# Substitutions in a minibinder against dTTP/UTP pyrophosphatase

The target is dTTP/UTP pyrophosphatase from Neisseria.

Target sequence: MNTLYLGSNSPRRMQILTQLGYHVIKLPADIDEAVKVDETPACYVQRMAAEKNQTALALFLETNGAMPDFPLITADTCVVSDGIILGKPRSQAEAVKFLKLLSDTRHTVLTSVHIHYRGNAKNCLQTNHVAFKPLCSEEISAYVQSGEPMDKAGAYAVQGIGGIFIQSIEGSFSGIMGLPVYETVSMLQDLGYCSPLSALKP

Starting binder sequence: NPPPEGTPGALRAFLRESAREYMLVRRALAKFVRDAARDGKDLEKAVNFALNLLEAWRKFFERQLRKVLAAMQ

A model of the two together, with the target as the first chain:
Amino acid sequence: MNTLYLGSNSPRRMQILTQLGYHVIKLPADIDEAVKVDETPACYVQRMAAEKNQTALALFLETNGAMPDFPLITADTCVVSDGIILGKPRSQAEAVKFLKLLSDTRHTVLTSVHIHYRGNAKNCLQTNHVAFKPLCSEEISAYVQSGEPMDKAGAYAVQGIGGIFIQSIEGSFSGIMGLPVYETVSMLQDLGYCSPLSALKP
Amino acid sequence: NPPPEGTPGALRAFLRESAREYMLVRRALAKFVRDAARDGKDLEKAVNFALNLLEAWRKFFERQLRKVLAAMQ
């Protein structure tokens, strides 16, 4: 059994890892997610993934008295428009504002992944570019009313209804969803953990 | 029974439990560093890792303490 710890509350990250065939155990990793003064989006998202990992490990030690036996994965994803981080909308009005900012433009989606295993760590910053079609007020209102935007960075889901807004993607679809599978599996292998394909060999 | 939230008893219980939790974290990290030394691993890297985890625990403790104090207002 290929067991992993996931320090994330994201159902999408859980789904991605379980669909790859891993057995995933969720761990608490809650941290202060405030952006620091003059912090770039790239620095912010990397710091979030790293701090979530450190906190999850510390809480694991607090509970178990020992380091985890399996890799511990944390990640953070942010949507960046004109250098501004668009987090999860706090209200329907904010979701409308975010969608207006993304309308008819190309924005960046950054996902950072941090993995700890047996005292070693690997991390990556995976960069994506997403182009939205022009959005009219009626489309924005209908989409916000669906509820889909409310728990998503940038107020949209690439894998859901929000996908109809997307003209093109450069990068990783799974990275935009919240966990880039190529980079994640590559780091696990670099740390000496088996890939999903190793379990499939006769 | 735990003390009611927002009371001095709840604060004392929180601090007492946090002291026990700190000792567990500290002991586990000390063992991690000793094992790295025994196994001939990069000791400076192991120490820095342990210090980073202690700082992460301290930040978590501070956030929890702030919640306990806010409940007393």

Structures and outcomes alike are computed rather than measured, with each effect judged by comparing predicted interfaces.

## Trial 1: Gln64Arg

Gln64Arg, in the binder's second helix, is computed to be unfavorable. Gln64 has no consistent partner, whereas arginine forms a salt bridge with target Glu62. The binder also adds contacts with target Ala58, Gly65 and Ala66, so the contacts do not explain the loss. The starting design remains the parent sequence, on which the next trial is built.

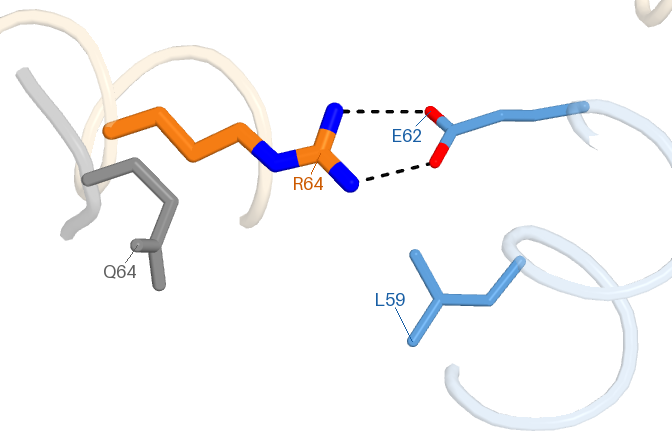
Gln64Arg is shown with the old side chain in gray, the new one in orange, and target Leu59 and Glu62 in blue. Dashes in these pictures mark polar contacts in a single prediction; the text follows the consensus of the predictions, so the two can differ.

## Trial 2: Leu24Phe and Asn52Gly

Leu24Phe in the first helix and Asn52Gly in the second are together predicted to be very damaging. Position 24 still only grazes target Leu61 and Glu62, now brushing Gly65 too, and position 52 stays at the fringe of target Gln54. Glycine may destabilize the helix, or the ring may fit poorly, but this trial cannot separate the two. Neither substitution is kept.

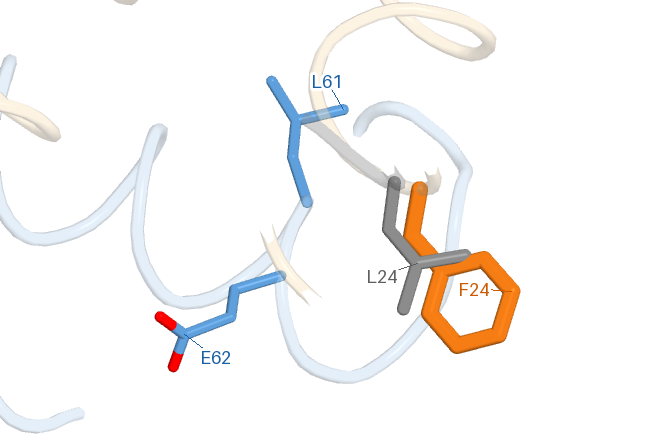
Leu24Phe appears beside target Leu61 and Glu62.

## Trial 3: Glu21Leu

Glu21Leu, in the first helix, ranks far lower than the parent sequence. Binder Glu21 lies against target Glu62, placing like charges close together. Leucine would remove that repulsion, yet the variant cannot be placed reliably on the target. One possibility is that a hydrophobic side chain is ill suited to a position beside a carboxylate. Glu21 is retained.

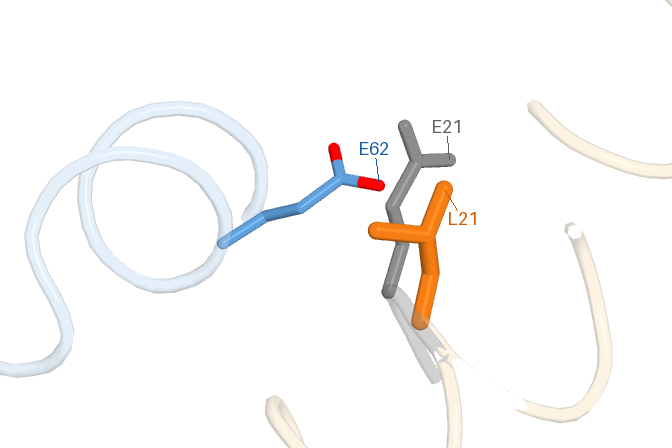
Glu21Leu is drawn with target Glu62.

## Trial 4: Val25Phe and Gln64Arg

Combining Val25Phe with Gln64Arg is predicted to boost binding. In the first helix, Val25 contacts target Leu61 and Glu62; the larger phenylalanine keeps both and reaches Ala58, which binder Trp57 gives up. Arg64 again pairs with target Glu62. Binder Leu24, Ala28 and Phe32 gain contacts with target Glu62, Ala66 and Met67, respectively.

Because Gln64Arg alone is unfavorable, phenylalanine makes the difference, probably by covering more nonpolar surface on the target helix. Whether arginine helps in its presence is untested. The double variant becomes the parent sequence.

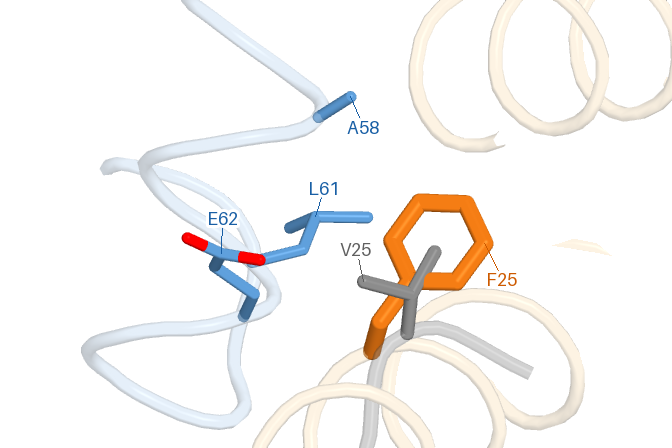
Val25Phe is shown with target Ala58, Leu61 and Glu62.

## Trial 5: Leu29Phe and Ala56Glu

Leu29Phe with Ala56Glu gives a large predicted loss. In the parent sequence, Leu29 of the first helix lightly touches target Leu61, and Ala56 of the second rests against target Gln54. The variant has no dependable modelled arrangement on the target. Both substitutions add bulk and one adds charge, so crowding or repulsion is plausible, but neither can be singled out. Both are discarded.

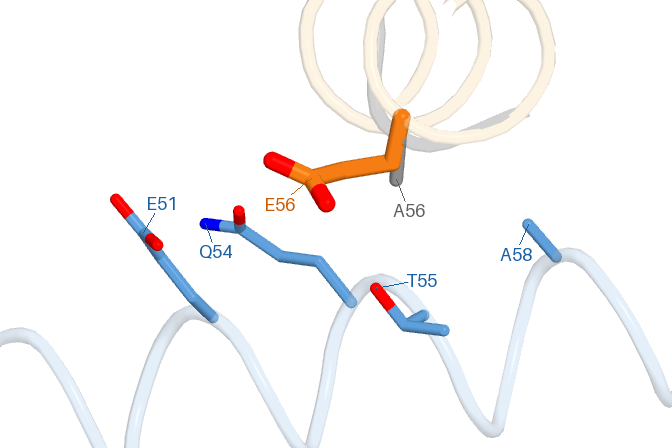
Ala56Glu, overlaid on the pose of the parent sequence, is shown with target Glu51, Gln54, Thr55 and Ala58.

## Trial 6: Ala28Val

Ala28Val is predicted to diminish binding sharply. Ala28, in the first helix, nestles against target Leu61, Gly65 and Ala66, where the target helix gives way to a loop. With valine, the binder's placement becomes uncertain. The likely reason is that this spot has room for a methyl group but not for a branched side chain. Alanine stays.

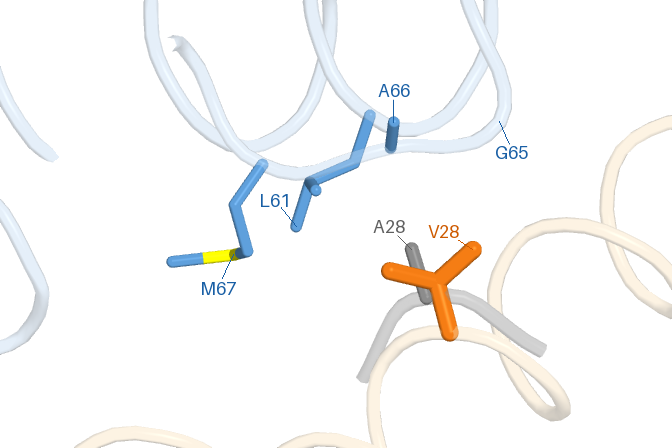
Ala28Val appears with target Leu61, Gly65, Ala66 and Met67.

## Trial 7: Leu24Phe

Leu24Phe, now on its own, ranks lower. Leucine lies against target Glu62 and Gly65, whereas phenylalanine only skims Glu62. Binder Phe25, Ala28 and Phe32 also lose contact with target Leu61, Ala66 and Gly119, respectively. The rigid ring seems to unseat the first helix, and gains elsewhere, including a salt bridge from binder Lys59 to target Glu51, do not compensate. The parent sequence is unchanged.

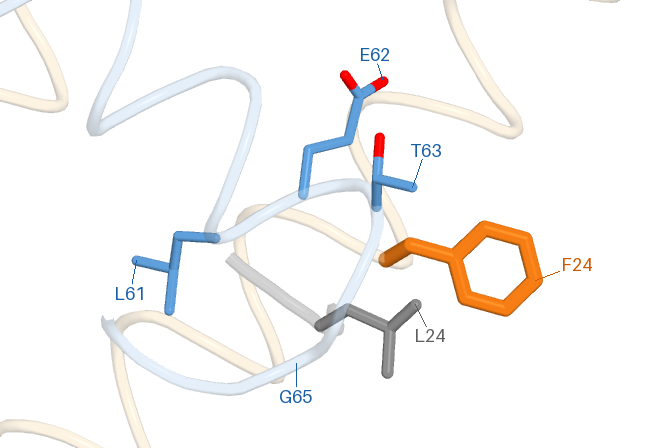
Leu24Phe is drawn with target Leu61, Glu62, Thr63 and Gly65.

## Trial 8: Phe60Val

Phe60Val, in the second helix, is computed to be favorable. Valine preserves the hydrophobic contact that phenylalanine makes with target Leu59, while binder Trp57 loses its packing against target Glu62. A compact side chain may sit more easily here, although the contacts alone do not account for the gain. Val60 joins the parent sequence.

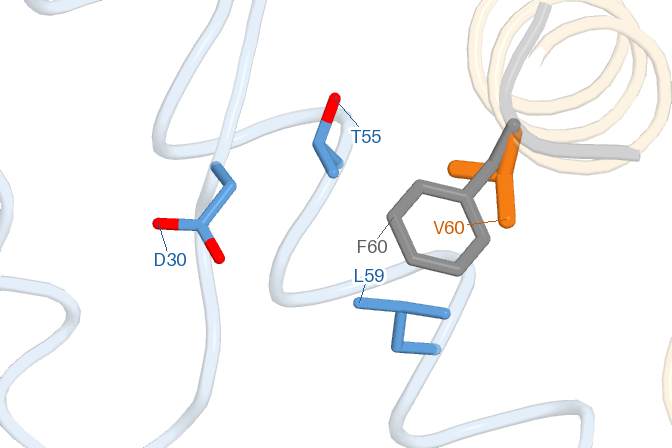
Phe60Val is shown with target Asp30, Thr55 and Leu59.

## Trial 9: Glu21Lys

Glu21Lys is predicted to be advantageous. Lysine still lies against target Glu62, but the like-charge pairing is gone. Binder Trp57 regains target Ala58, and binder Arg63 loses target Ile31. No salt bridge appears at position 21, so relief of repulsion is the likelier explanation. Since leucine fares badly here, the position seems to need a side chain that also remains polar. Lys21 is carried forward.

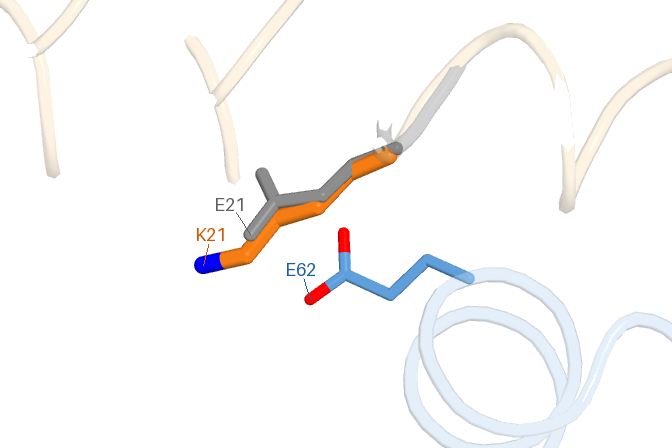
Glu21Lys appears beside target Glu62.

## Trial 10: Phe25Gly and Phe49Asn

The variant with Phe25Gly and Phe49Asn ranks far lower. Glycine retains only a faint contact with target Leu61, and neighboring binder Leu24 parts from target Glu62 and Gly65. In the second helix, Phe49 lies against target Leu57, Met67 and His116; asparagine trades these for a hydrogen bond to the backbone of target Gly119. New contacts from binder Leu29 and Leu53 apparently cannot replace the missing rings, though each substitution's share of the loss is unknown. Both phenylalanines stay.

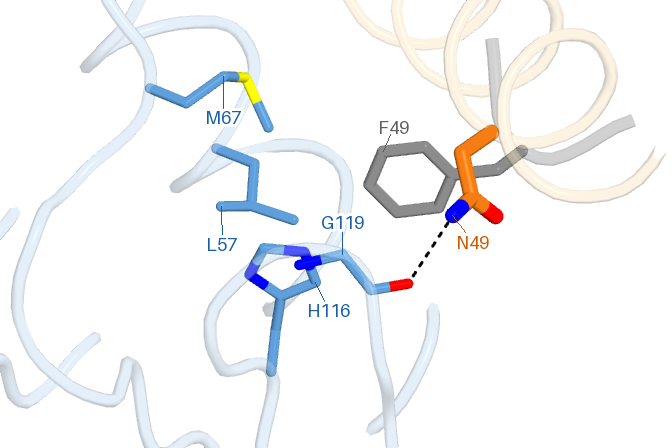
Phe49Asn is drawn with target Leu57, Met67, His116 and Gly119.

## Trial 11: Leu24Arg

Leu24Arg is predicted to be tolerated, with no clear change in rank. Arginine keeps contact with target Glu62 and hydrogen bonds to its backbone, but gives up target Gly65, while binder Ala28 loses target Ala66. These changes may roughly cancel. The parent sequence keeps Leu24.

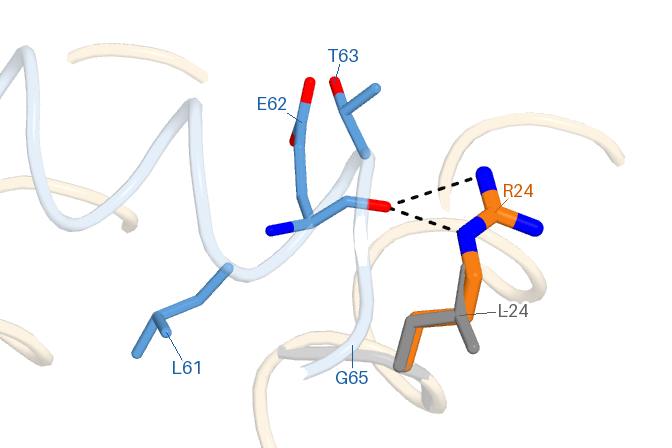
Leu24Arg is shown with target Leu61, Glu62, Thr63 and Gly65.

## Trial 12: Phe25Leu

Phe25Leu is computed to be about neutral. Leucine holds target Ala58 and Leu61 but not Glu62. Binder Leu29 gains target Leu61, while binder Ala28, Phe32 and Trp57 shed some packing. An aromatic ring thus appears dispensable at position 25, provided a hydrophobic side chain reaches far enough. Phe25 is retained.

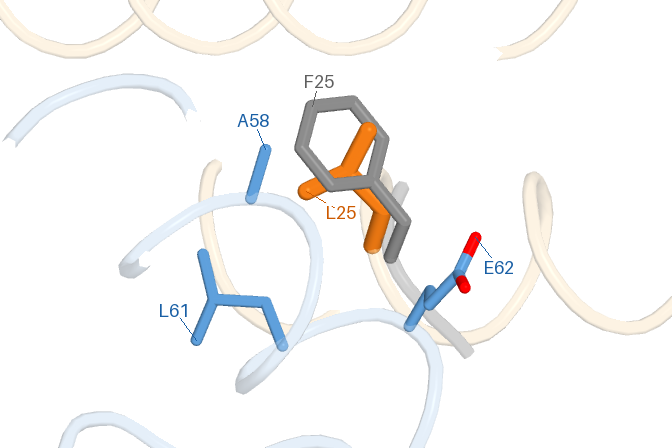
Phe25Leu appears with target Ala58, Leu61 and Glu62.

## Trial 13: Pro3Ser and Leu24Arg

Pro3Ser with Leu24Arg ranks about level with the parent sequence. Position 3, in a loop near the binder's amino terminus, makes no lasting target contact as either residue. Arg24 repeats its hydrogen bond to the backbone of target Glu62. As Leu24Arg alone is also neutral, serine seems to contribute little. Neither is adopted.

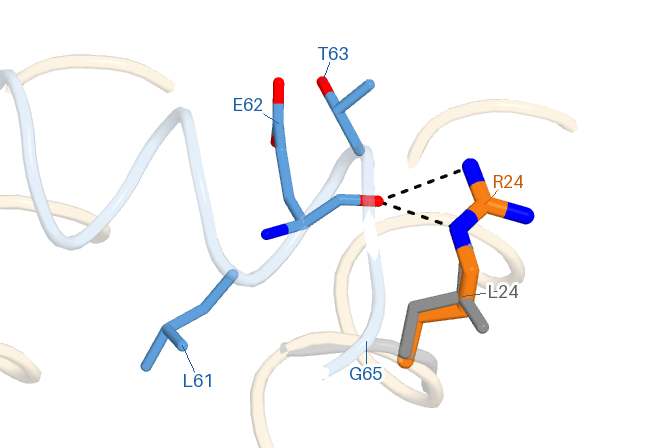
Leu24Arg is drawn alongside target Leu61, Glu62, Thr63 and Gly65.

## Trial 14: Leu24Val

Leu24Val brings no clear predicted gain or loss. The shorter valine only brushes target Leu61, Glu62 and Gly65, and binder Ala28 and Trp57 lose target Ala66 and Ala58, respectively. Close packing at position 24 therefore seems unnecessary: leucine, arginine and valine all serve, although phenylalanine does not. The parent sequence stands.

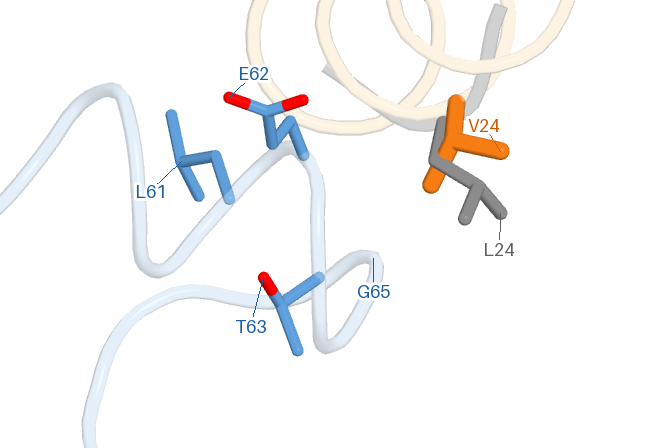
Leu24Val is shown with target Leu61, Glu62, Thr63 and Gly65.

## Trial 15: Phe25Tyr and Arg64Tyr

Phe25Tyr with Arg64Tyr is predicted to be severely damaging. The variant has no reliable position on the target, so only the old contacts offer clues. Tyr25 would bring a hydroxyl toward nonpolar target Ala58 and Leu61, and Tyr64 cannot keep the salt bridge to target Glu62. Either or both could be responsible, and neither is kept.

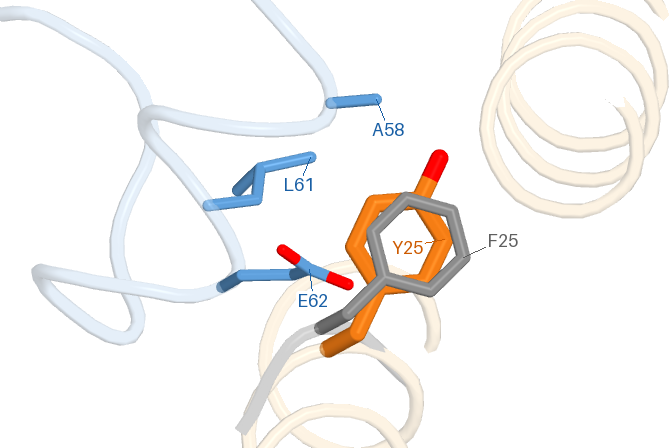
Phe25Tyr appears with target Ala58, Leu61 and Glu62.

## The resulting design

The best design is the variant from trial 9, carrying Glu21Lys, Val25Phe, Phe60Val and Gln64Arg. It ranks far higher than the start, and its interface is predicted with confidence.

Final binder sequence: NPPPEGTPGALRAFLRESARKYMLFRRALAKFVRDAARDGKDLEKAVNFALNLLEAWRKVFERRLRKVLAAMQ

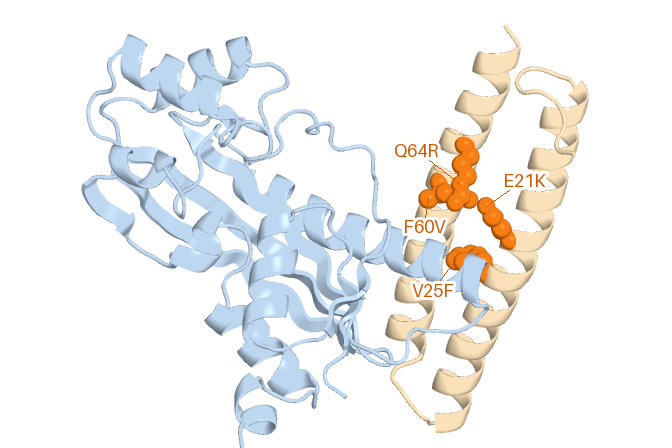
The final complex is shown with the target in pale blue, the binder in pale orange, and side chains that differ from the start as orange spheres.

## What the target wants from a binder

The predictions favor hydrophobic coverage of the target helix from Gln54 to Glu62. Binder position 25 suits phenylalanine or leucine over target Ala58 and Leu61, position 60 prefers valine to phenylalanine at target Leu59, and position 28 prefers alanine to valine beside the adjoining loop. Binder Phe49 extends the coverage to target Met67 and His116, although it is never varied alone. Binder Phe32, Leu53, Trp57 and Arg63 also line the modelled interface, but their preferences are untested.

Near target Glu62, the predictions favor lysine at binder position 21 over glutamate or leucine. Binder Arg64 supplies a salt bridge there, though it is unfavorable when introduced alone. Position 24 is comparatively permissive.

In the binder, the predictions argue against leucine at 21, phenylalanine at 24 and added bulk at 28. On the less specific evidence of paired substitutions, they also discourage replacing the rings at 25 and 49 with small or polar residues, enlarging 29 and 56 together, combining glycine at 52 with phenylalanine at 24, and placing tyrosine at both 25 and 64.